# Side-chain swaps in a minibinder against a cupin domain

An aspartate in one loop of the target is met by a loop, a strand and a helix of the binder. It belongs to a cupin domain-containing protein from Oceanospirillaceae, where it lies beside a stretch of aromatic, aliphatic and acidic side chains. The binder has 94 residues. Nothing here rests on binding measurements: every structure and outcome is predicted.

Target sequence: MTTVLRLTETPATDLVPADGASAGNPMEGVSELFESDQHSAFAGSWYCSQGQITVEDYPFDEVCFITEGKVGITDLDSGVEEIFTAGQAFICRKGTNLLWTVYEDTRKYYVGMPAK

Starting binder: MSEKEFPKPLKLSGASNQPYIISLLNRLVRVDLDVKARLEKLSENKYVVRFETAKGNELLIFYEKKENAEAHFEALKKAVEKLIKRVKEEREKQ

Backbone model:
Amino acid sequence: MTTVLRLTETPATDLVPADGASAGNPMEGVSELFESDQHSAFAGSWYCSQGQITVEDYPFDEVCFITEGKVGITDLDSGVEEIFTAGQAFICRKGTNLLWTVYEDTRKYYVGMPAK
Amino acid sequence: MSEKEFPKPLKLSGASNQPYIISLLNRLVRVDLDVKARLEKLSENKYVVRFETAKGNELLIFYEKKENAEAHFEALKKAVEKLIKRVKEEREKQ
Repeated sequence: MTTVLRLTETPATDLVPADGASAGNPMEGVSELFESDQHSAFAGSWYCSQGQITVEDYPFDEVCFITEGKVGITDLDSGVEEIFTAGQAFICRKGTNLLWTVYEDTRKYYVGMPAK
Repeated sequence: MSEKEFPKPLKLSGASNQPYIISLLNRLVRVDLDVKARLEKLSENKYVVRFETAKGNELLIFYEKKENAEAHFEALKKAVEKLIKRVKEEREKQ
């Protein structure tokens, strides 16, 4: 039975310290719920507590749908930050150097699209 | 590109995008369900979480902090166990 797959939120338990943390002690968790055999795509959910995380050389295009909380995404090359809250979505582009500022406990669903 | 797309070994930082790390583990499991996990100290401030398949595919994740390496090792082991179970269930339905 694989016609409809429910994406479920990552529990705010069993979290780990973000290894890319650059401020605070953000704790994060990931639940990957879908990996496509027919396309270069995967999907899941993510949770992170307050703090900052640096991700260099972003490995793929990622669509992020914020369901709870507040996050700022700063392009480290330009210094420009864009802020997103629940109900908003954005794309992190492959190859960019990004700072994630998690202003409060934040949740997202995501779709990752690895390179062709 | 299927199993050929998992180079040996594949190396990355624990600071990498976590959904990406989990996706790579999913691909590793789909290549070979017989996965072993180890945490090793390589030197002062250098730790590796290693996932290795019986076929010889490897994913290596590097950490500087012992505490992070230990926490990520336990969480990623649990994630791999869940991925293995899911892949087995999917294949039984085929």

Each trial makes one or more swaps in the baseline, the best design so far, and is compared with it. Residues belong to the binder unless marked as the target's.

## Trial 1: Q18N, Y20M, A71Y

Are Q18N, Y20M and A71Y expected to increase the binder's affinity for the target?

Result: No; a large decrease is expected. In the baseline's helix 1, Q18 rests on target E28 and Y20 on target P59 and F60, while A71 in helix 2 meets target V16 and P17. The variant has no reliable pose. A shorter amide, a missing ring or added bulk could each be responsible.

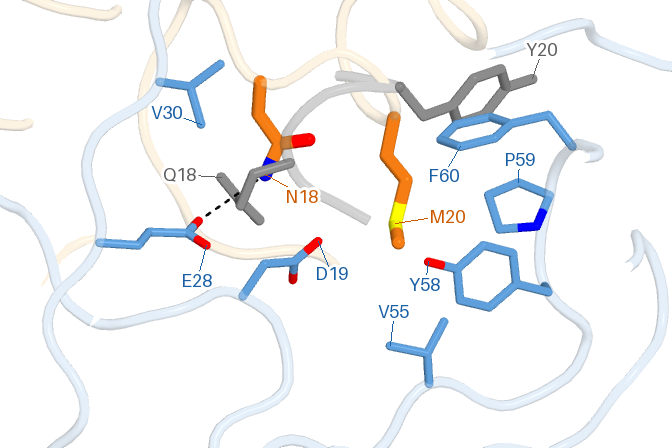
Y20M and Q18N near target E28, P59 and F60, with old side chains gray, new ones orange and target residues blue. Each close-up shows one of several predicted models, with close polar atoms joined by dashes; the text counts only contacts that most of the models share.

## Trial 2: Y20R, S23M, R86H

Is the binder predicted to bind better with Y20R, S23M and R86H?

Result: No, far worse, and its placement becomes uncertain. Arginine puts a charge where Y20 meets a nonpolar surface. Methionine lacks the hydroxyl with which S23, in helix 1, bonds to target E35. Histidine may be too short to copy the hydrogen bond from R86, in helix 2, to the backbone of target E32.

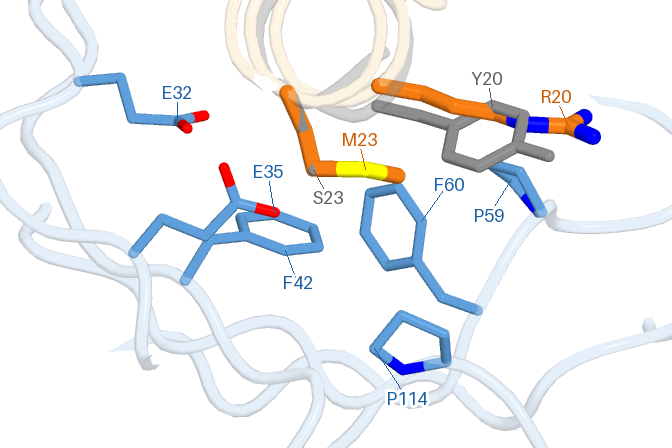
Y20R and S23M near target E32, E35, F42, P59 and F60.

## Trial 3: N17I, Q18F, H72F

If we swap in N17I, Q18F and H72F, is the binder predicted to hold on any differently?

Result: Yes, it loses much of its hold. Loop residue N17 normally hydrogen-bonds to target Y58 and E62, and H72 in helix 2 to the backbone of target P17. Neither replacement side chain can do this, and F18 brings a bulky ring toward target E28. With no dependable pose, the cause stays open.

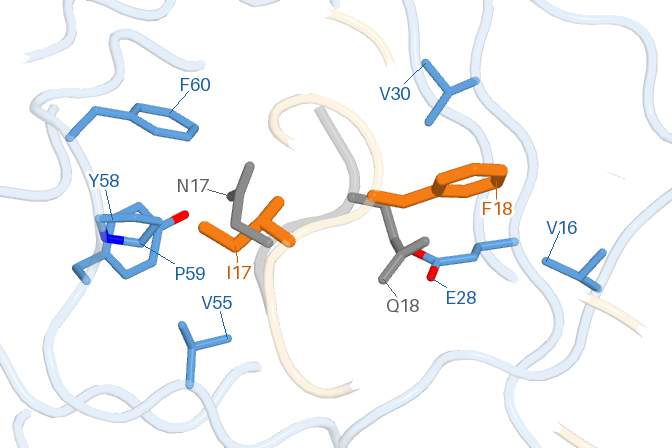
N17I and Q18F near target E28, V30, Y58, P59 and F60.

## Trial 4: P19E

Is predicted binding enhanced by P19E?

Result: No, greatly diminished. P19, early in helix 1, lies against target V30 and Y110, and the glutamate variant finds no convincing pose. Proline is rigid and nonpolar, so this design may depend on its shape or tolerate a charge here poorly.

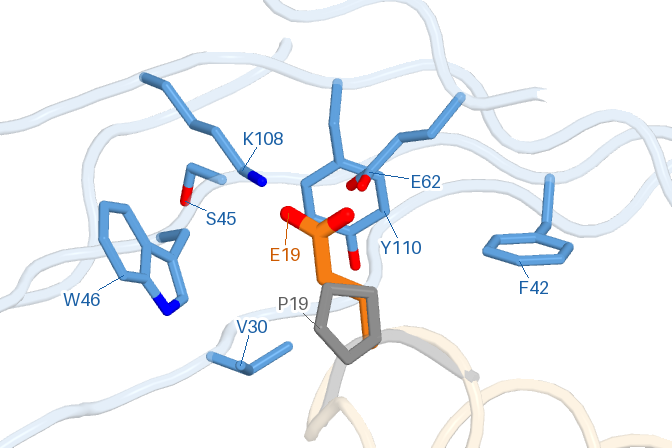
P19E laid onto the earlier design's pose, near target V30, E62, K108 and Y110.

## Trial 5: G14N, P19L, Y20I

Are G14N, P19L and Y20I expected to increase affinity?

Result: No; a large decrease is expected, with no settled pose. G14 only grazes target D19, but glycine may allow its loop a turn that asparagine resists. The other swaps replace the rings resting on target V30, Y110, P59 and F60. Keeping those positions hydrophobic is not enough in this combination.

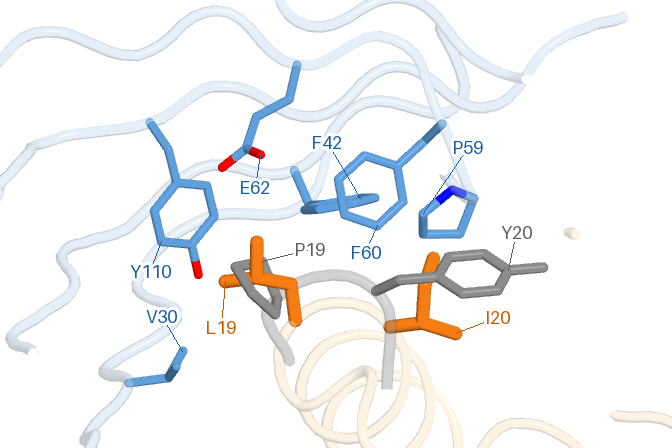
P19L and Y20I near target V30, P59, F60 and Y110.

## Trial 6: A15V, P19E, R86K

Does the binder bind better in the prediction with A15V, P19E and R86K?

Result: No, far worse, without a trustworthy pose. Branched valine could disturb the loop where A15 makes a backbone hydrogen bond to target D19, and lysine shortens the reach of R86 toward target E32. P19E alone already gives a large loss in this baseline, so we learn little about its companions.

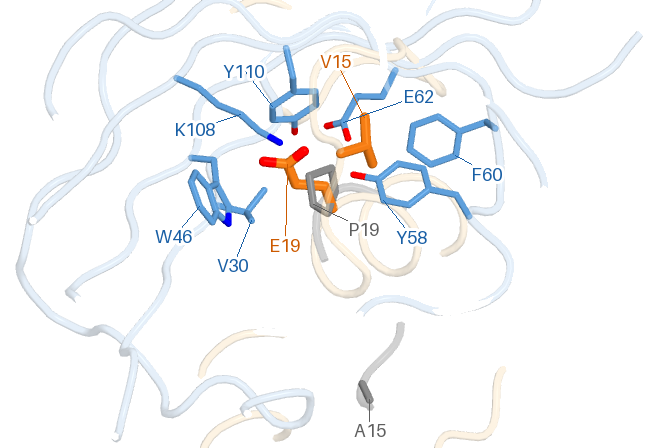
A15V and P19E laid onto the earlier design's pose, near target V30, Y58, K108 and Y110.

## Trial 7: Y20S, Y63H, H72Y

With Y20S, Y63H and H72Y, is the binder expected to hold on any differently?

Result: Yes, it loses hold badly and cannot be placed with confidence. Serine is too small to cover target P59 and F60 as Y20 does. Y63 in strand 4, which leans on target D19, gets a smaller ring, while H72, beside target V16 and P17, gets a larger one. Their effects cannot be separated.

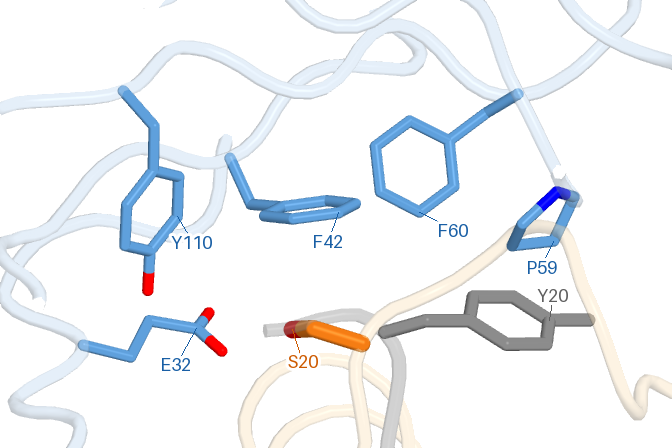
Y20S laid onto the earlier design's pose, near target F42, P59 and F60.

## Trial 8: Y20W, R30S, A71D, A75L

Is computed binding enhanced by Y20W, R30S, A71D and A75L?

Result: No, sharply diminished, and no clear pose emerges. Tryptophan enlarges the ring on target P59 and F60, and D71 brings a charge to nonpolar target V16 and P17, a plausible mismatch. R30 in helix 1 and A75 in helix 2 only brush target E35 and V16, respectively, in the baseline.

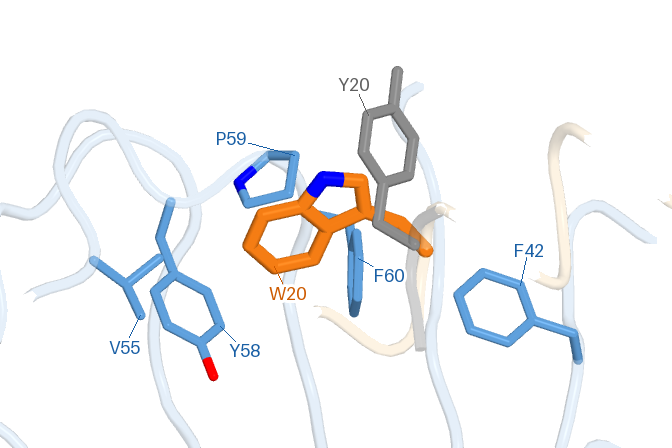
Y20W laid onto the earlier design's pose, near target Y58, P59 and F60.

## Trial 9: A15F

Is A15F expected to increase affinity?

Result: No; a decrease is expected. The backbone hydrogen bond to target D19 disappears, and F15 finds no lasting contact. N17 also loses its bonds to target Y58 and E62, although Q18 gains contact with target V30. The loop appears to shift in this design, giving up polar anchors.

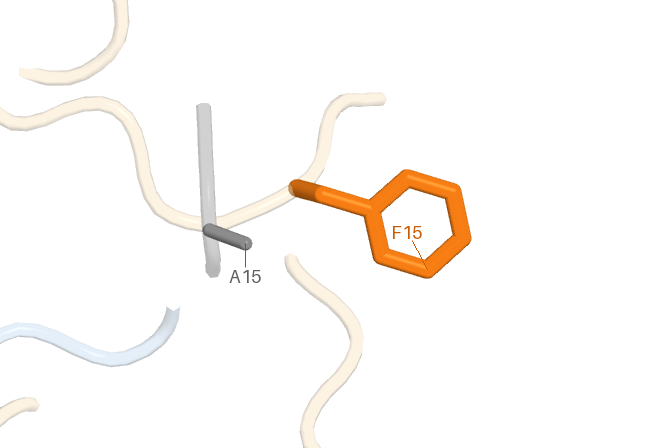
A15F, with the old binder laid onto the new pose and no target residue close enough to draw.

## Trial 10: M1L, S16T, S23Y, L83R

Is the binder predicted to bind better with M1L, S16T, S23Y and L83R?

Result: Yes, better, and this becomes the baseline. Y23 gives up serine's hydrogen bond to target E35 but keeps the backbone bond to target E32, and lies across target E35, F42 and P114. Its broad ring plausibly suits that patch, though no swap is tested alone.

Loop residue T16 now skims target V55 and P59, and R83 in helix 2 brings a positive charge near target E32. Position 1 stays out of contact, and R86 loses its bond to the target backbone.

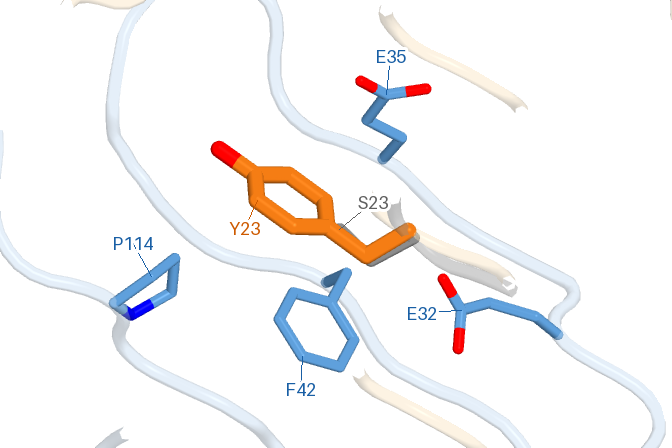
S23Y near target E32, E35, F42 and P114.

## Trial 11: L1M, Y23S, N26R

If we swap in L1M, Y23S and N26R, does the predicted hold change?

Result: Not really; same as before, so the baseline stays. S23 still touches target F42 but loses the packing on target E35 and P114. In helix 1, R26 replaces a glancing contact with a salt bridge to target E35, plus packing and a hydrogen bond to the backbone at target E32. These changes may offset each other. Position 1 again touches nothing steadily.

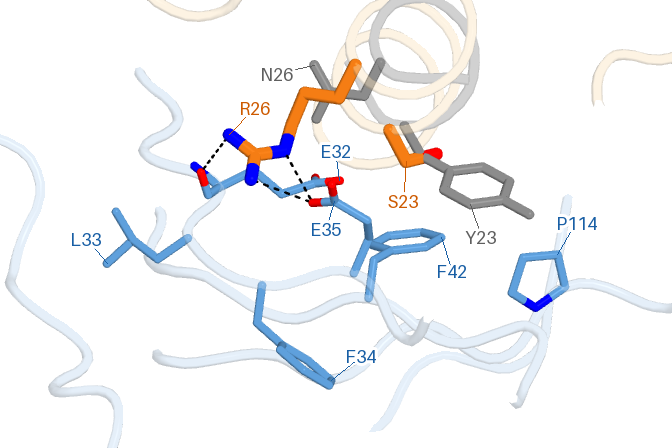
Y23S and N26R near target E32, E35, F42 and P114.

## Trial 12: P19F, Y20V, F62Y, A71F

Is predicted binding enhanced by P19F, Y20V, F62Y and A71F?

Result: No, greatly diminished, with the pose left uncertain. Large rings replace compact P19 and A71, which could crowd target V30, Y110 and V16. Valine offers target P59 and F60 less surface than Y20 does. F62 in strand 4, only marginally touching target D19, gains a hydroxyl of unknown effect.

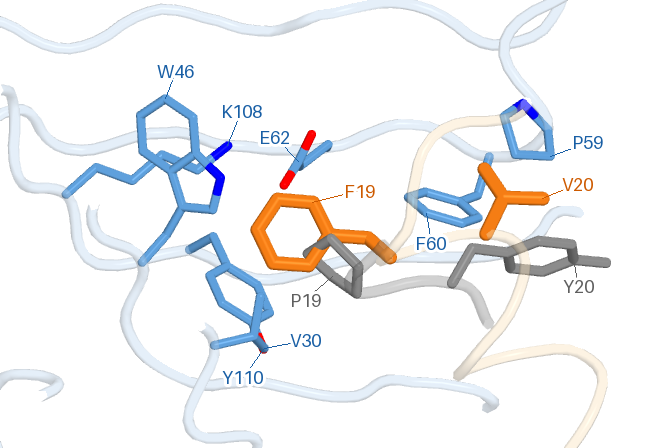
P19F and Y20V near target V30, P59, F60 and Y110.

## Trial 13: Q18L

Is Q18L expected to increase affinity?

Result: Yes, an increase is expected, and L18 joins the baseline. Leucine keeps the contact with target E28 and adds target V30. P19 gains contact with target W46, while N17 loses its bond to target E62. Here the credit belongs to a single swap, probably because a medium-sized aliphatic side chain suits the valine and the glutamate's carbon stem.

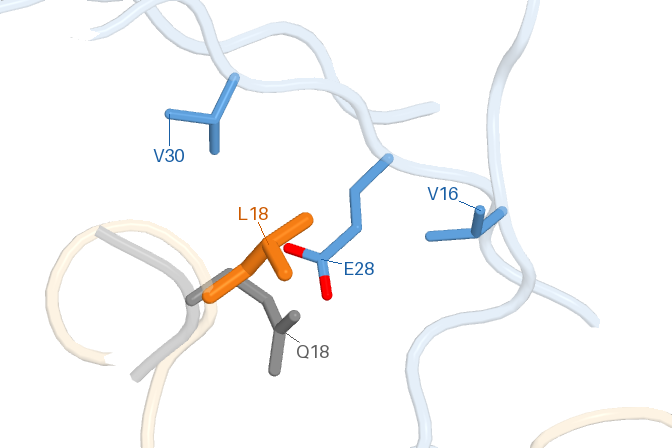
Q18L near target V16, E28 and V30.

## Trial 14: E3L

Does the binder bind better in the prediction with E3L?

Result: No, about the same, and the swap is dropped. E3, in the N-terminal loop, has no regular partner, whereas L3 rests on target S36 and D37. Those polar residues at the edge of the site probably offer leucine little.

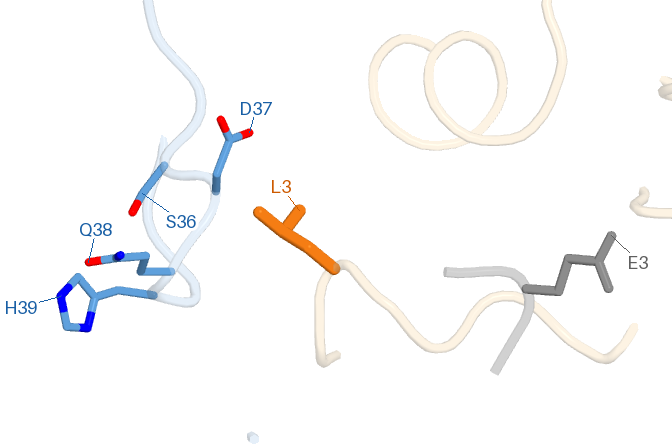
E3L near target S36 and D37, with the old binder laid onto the new pose.

## Trial 15: A15K

If we swap in A15K, is the binder predicted to hold on any differently?

Result: Not really; same as before, and the baseline stands. K15 keeps the backbone bond to target D19 and adds packing on target D19 and G20, while N17 regains its bond to target E62. Despite the opposite charges, no salt bridge to the aspartate appears. The added contacts bring no clear benefit.

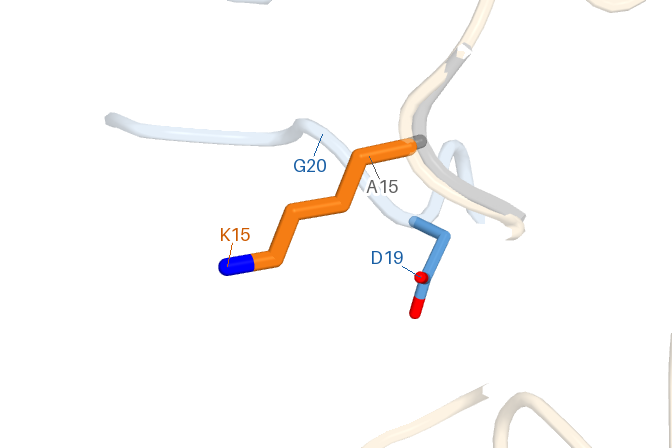
A15K near target D19 and G20.

## Trial 16: A15K, P19E, L76F

Is predicted binding enhanced by A15K, P19E and L76F?

Result: Yes, enhanced, and all three enter the baseline. E19 keeps proline's contacts with target V30 and Y110, trades target W46 for F60, and forms a salt bridge with target K108, despite the like charge of target E62 nearby. K15 again lies along target D19 and G20. Position 76 in helix 2 has no steady target contact before or after. N17 adds packing on target Y58, and L18 on target G29.

The salt bridge is a tempting explanation, yet P19E causes a large predicted loss in the starting design. It may pay off only once other changes, such as L18 and Y23, steady the pose. This trial does not isolate it.

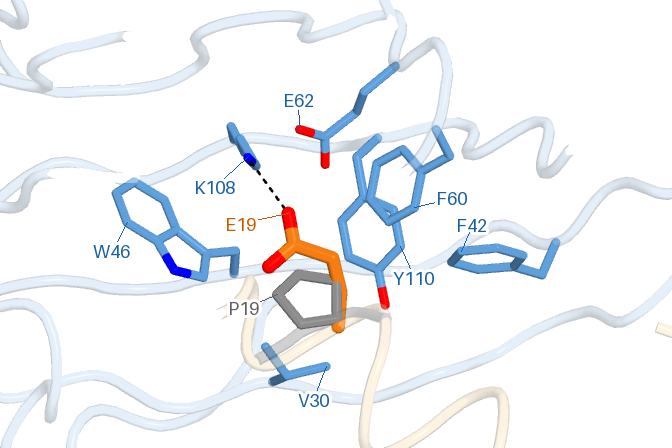
P19E near target V30, F60, E62, K108 and Y110.

## Trial 17: G14A, L18E, R27H, A75G

Are G14A, L18E, R27H and A75G expected to increase affinity?

Result: No; a large decrease is expected, and no reliable pose remains. L18 covers target E28, G29 and V30, so glutamate there would face a like charge. Histidine is poorly suited to the salt bridge from R27, in helix 1, to target E35. G14A may also restrict the loop, and A75G may loosen helix 2.

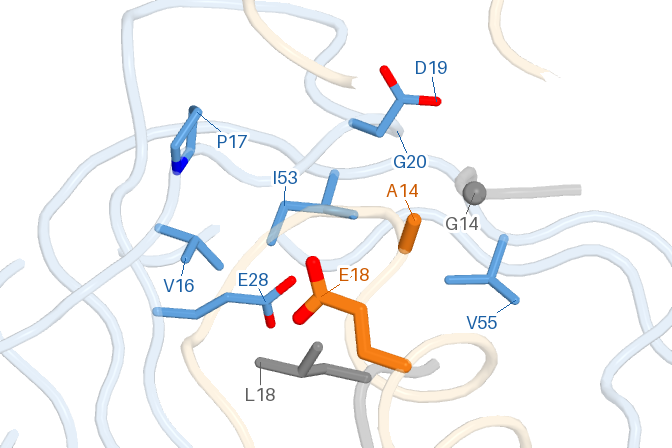
L18E and G14A laid onto the earlier design's pose, near target D19, G20 and E28.

## Trial 18: K15Y, E19V, Y20W, R27N

Is the binder predicted to bind better with K15Y, E19V, Y20W and R27N?

Result: No, worse. V19 and W20 both add contact with target F42, and W20 reaches target P114. However, V19 cannot pair with target K108, and N27 makes a hydrogen bond in place of the salt bridge to target E35. The lost charge pairs may outweigh the extra packing.

N17 stops packing on target Y58. Y15 loses target G20 but keeps the backbone bond to target D19, so a ring here does not always break that bond.

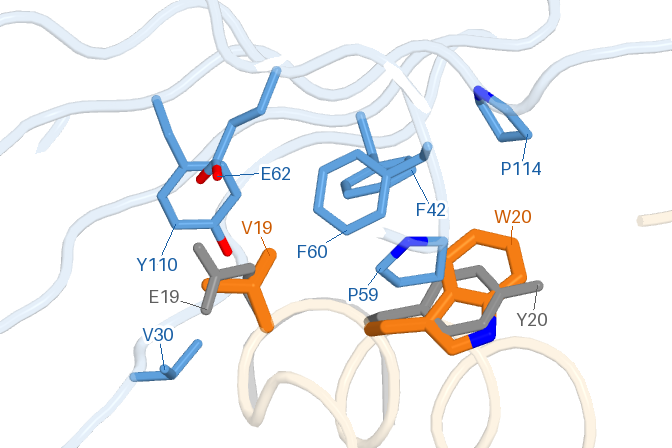
E19V and Y20W near target V30, F42, P59, F60 and P114.

## Trial 19: K15S, Y23L, R30L

With K15S, Y23L and R30L, is the binder expected to hold on any differently?

Result: Yes, it loses some hold. S15 retains only the backbone bond to target D19. L23 meets target E35 and F42 but falls short of target P114, and L30 loses arginine's faint contact with target E35. N17 stops packing on target Y58 and F60, and E19 on target F60. Several small losses may add up.

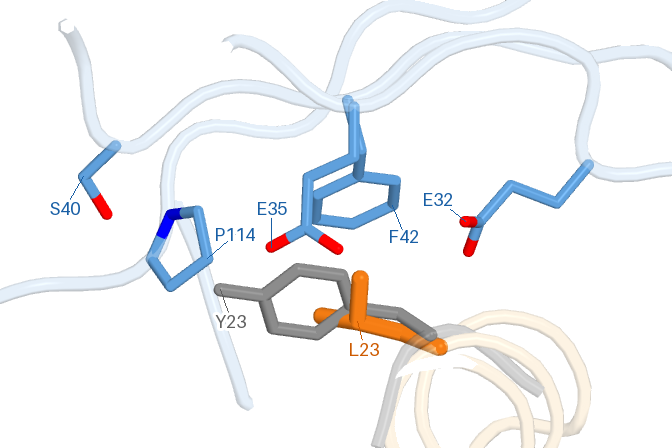
Y23L near target E35, F42 and P114.

## The overall best design

The design from trial 16 is the best, with a confidently modelled interface and far better predicted binding than the start. It carries M1L, A15K, S16T, Q18L, P19E, S23Y, L76F and L83R.

Final binder: LSEKEFPKPLKLSGKTNLEYIIYLLNRLVRVDLDVKARLEKLSENKYVVRFETAKGNELLIFYEKKENAEAHFEAFKKAVEKRIKRVKEEREKQ

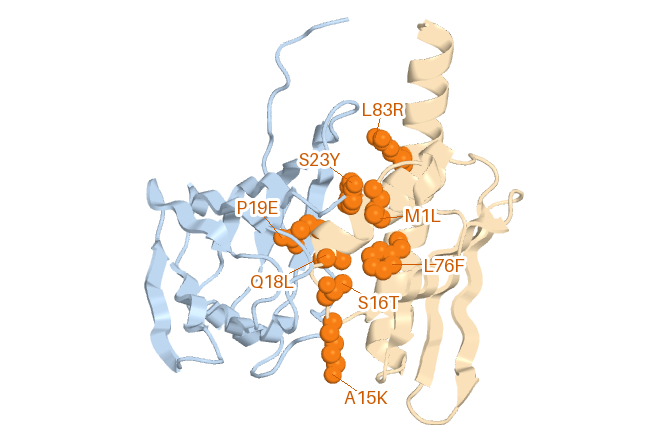
The whole final complex, with the target pale blue, the binder pale orange and side chains that differ from the start as orange spheres.

## What this target wants from a binder

Helix 1 and the loop before it carry much of the interface. The predictions favor leucine at 18 against target E28 to V30, the only gain traced to a single swap. They also favor tyrosine at 20 on target P59 and F60, and at 23 on target F42 and P114. Every variant replacing Y20 fares worse, though always with other swaps, while serine at 23 breaks even in a variant carrying R26.

The favored design pairs R27 and R83 with target E35, and E19 with target K108, a benefit that appears to depend on the rest of the binder. N17 hydrogen-bonds to target Y58. Around target D19, the backbone at 15 and the amide of N68 supply hydrogen bonds, while Y63 packs alongside. Small A71 fits against target P17, and H72 bonds to that residue's backbone.

The predictions argue against phenylalanine at 15 and, less directly, against bulk or charge at 71, an acid at 18, and removing the salt bridges. Extra contact alone, as at position 3, brings no predicted gain.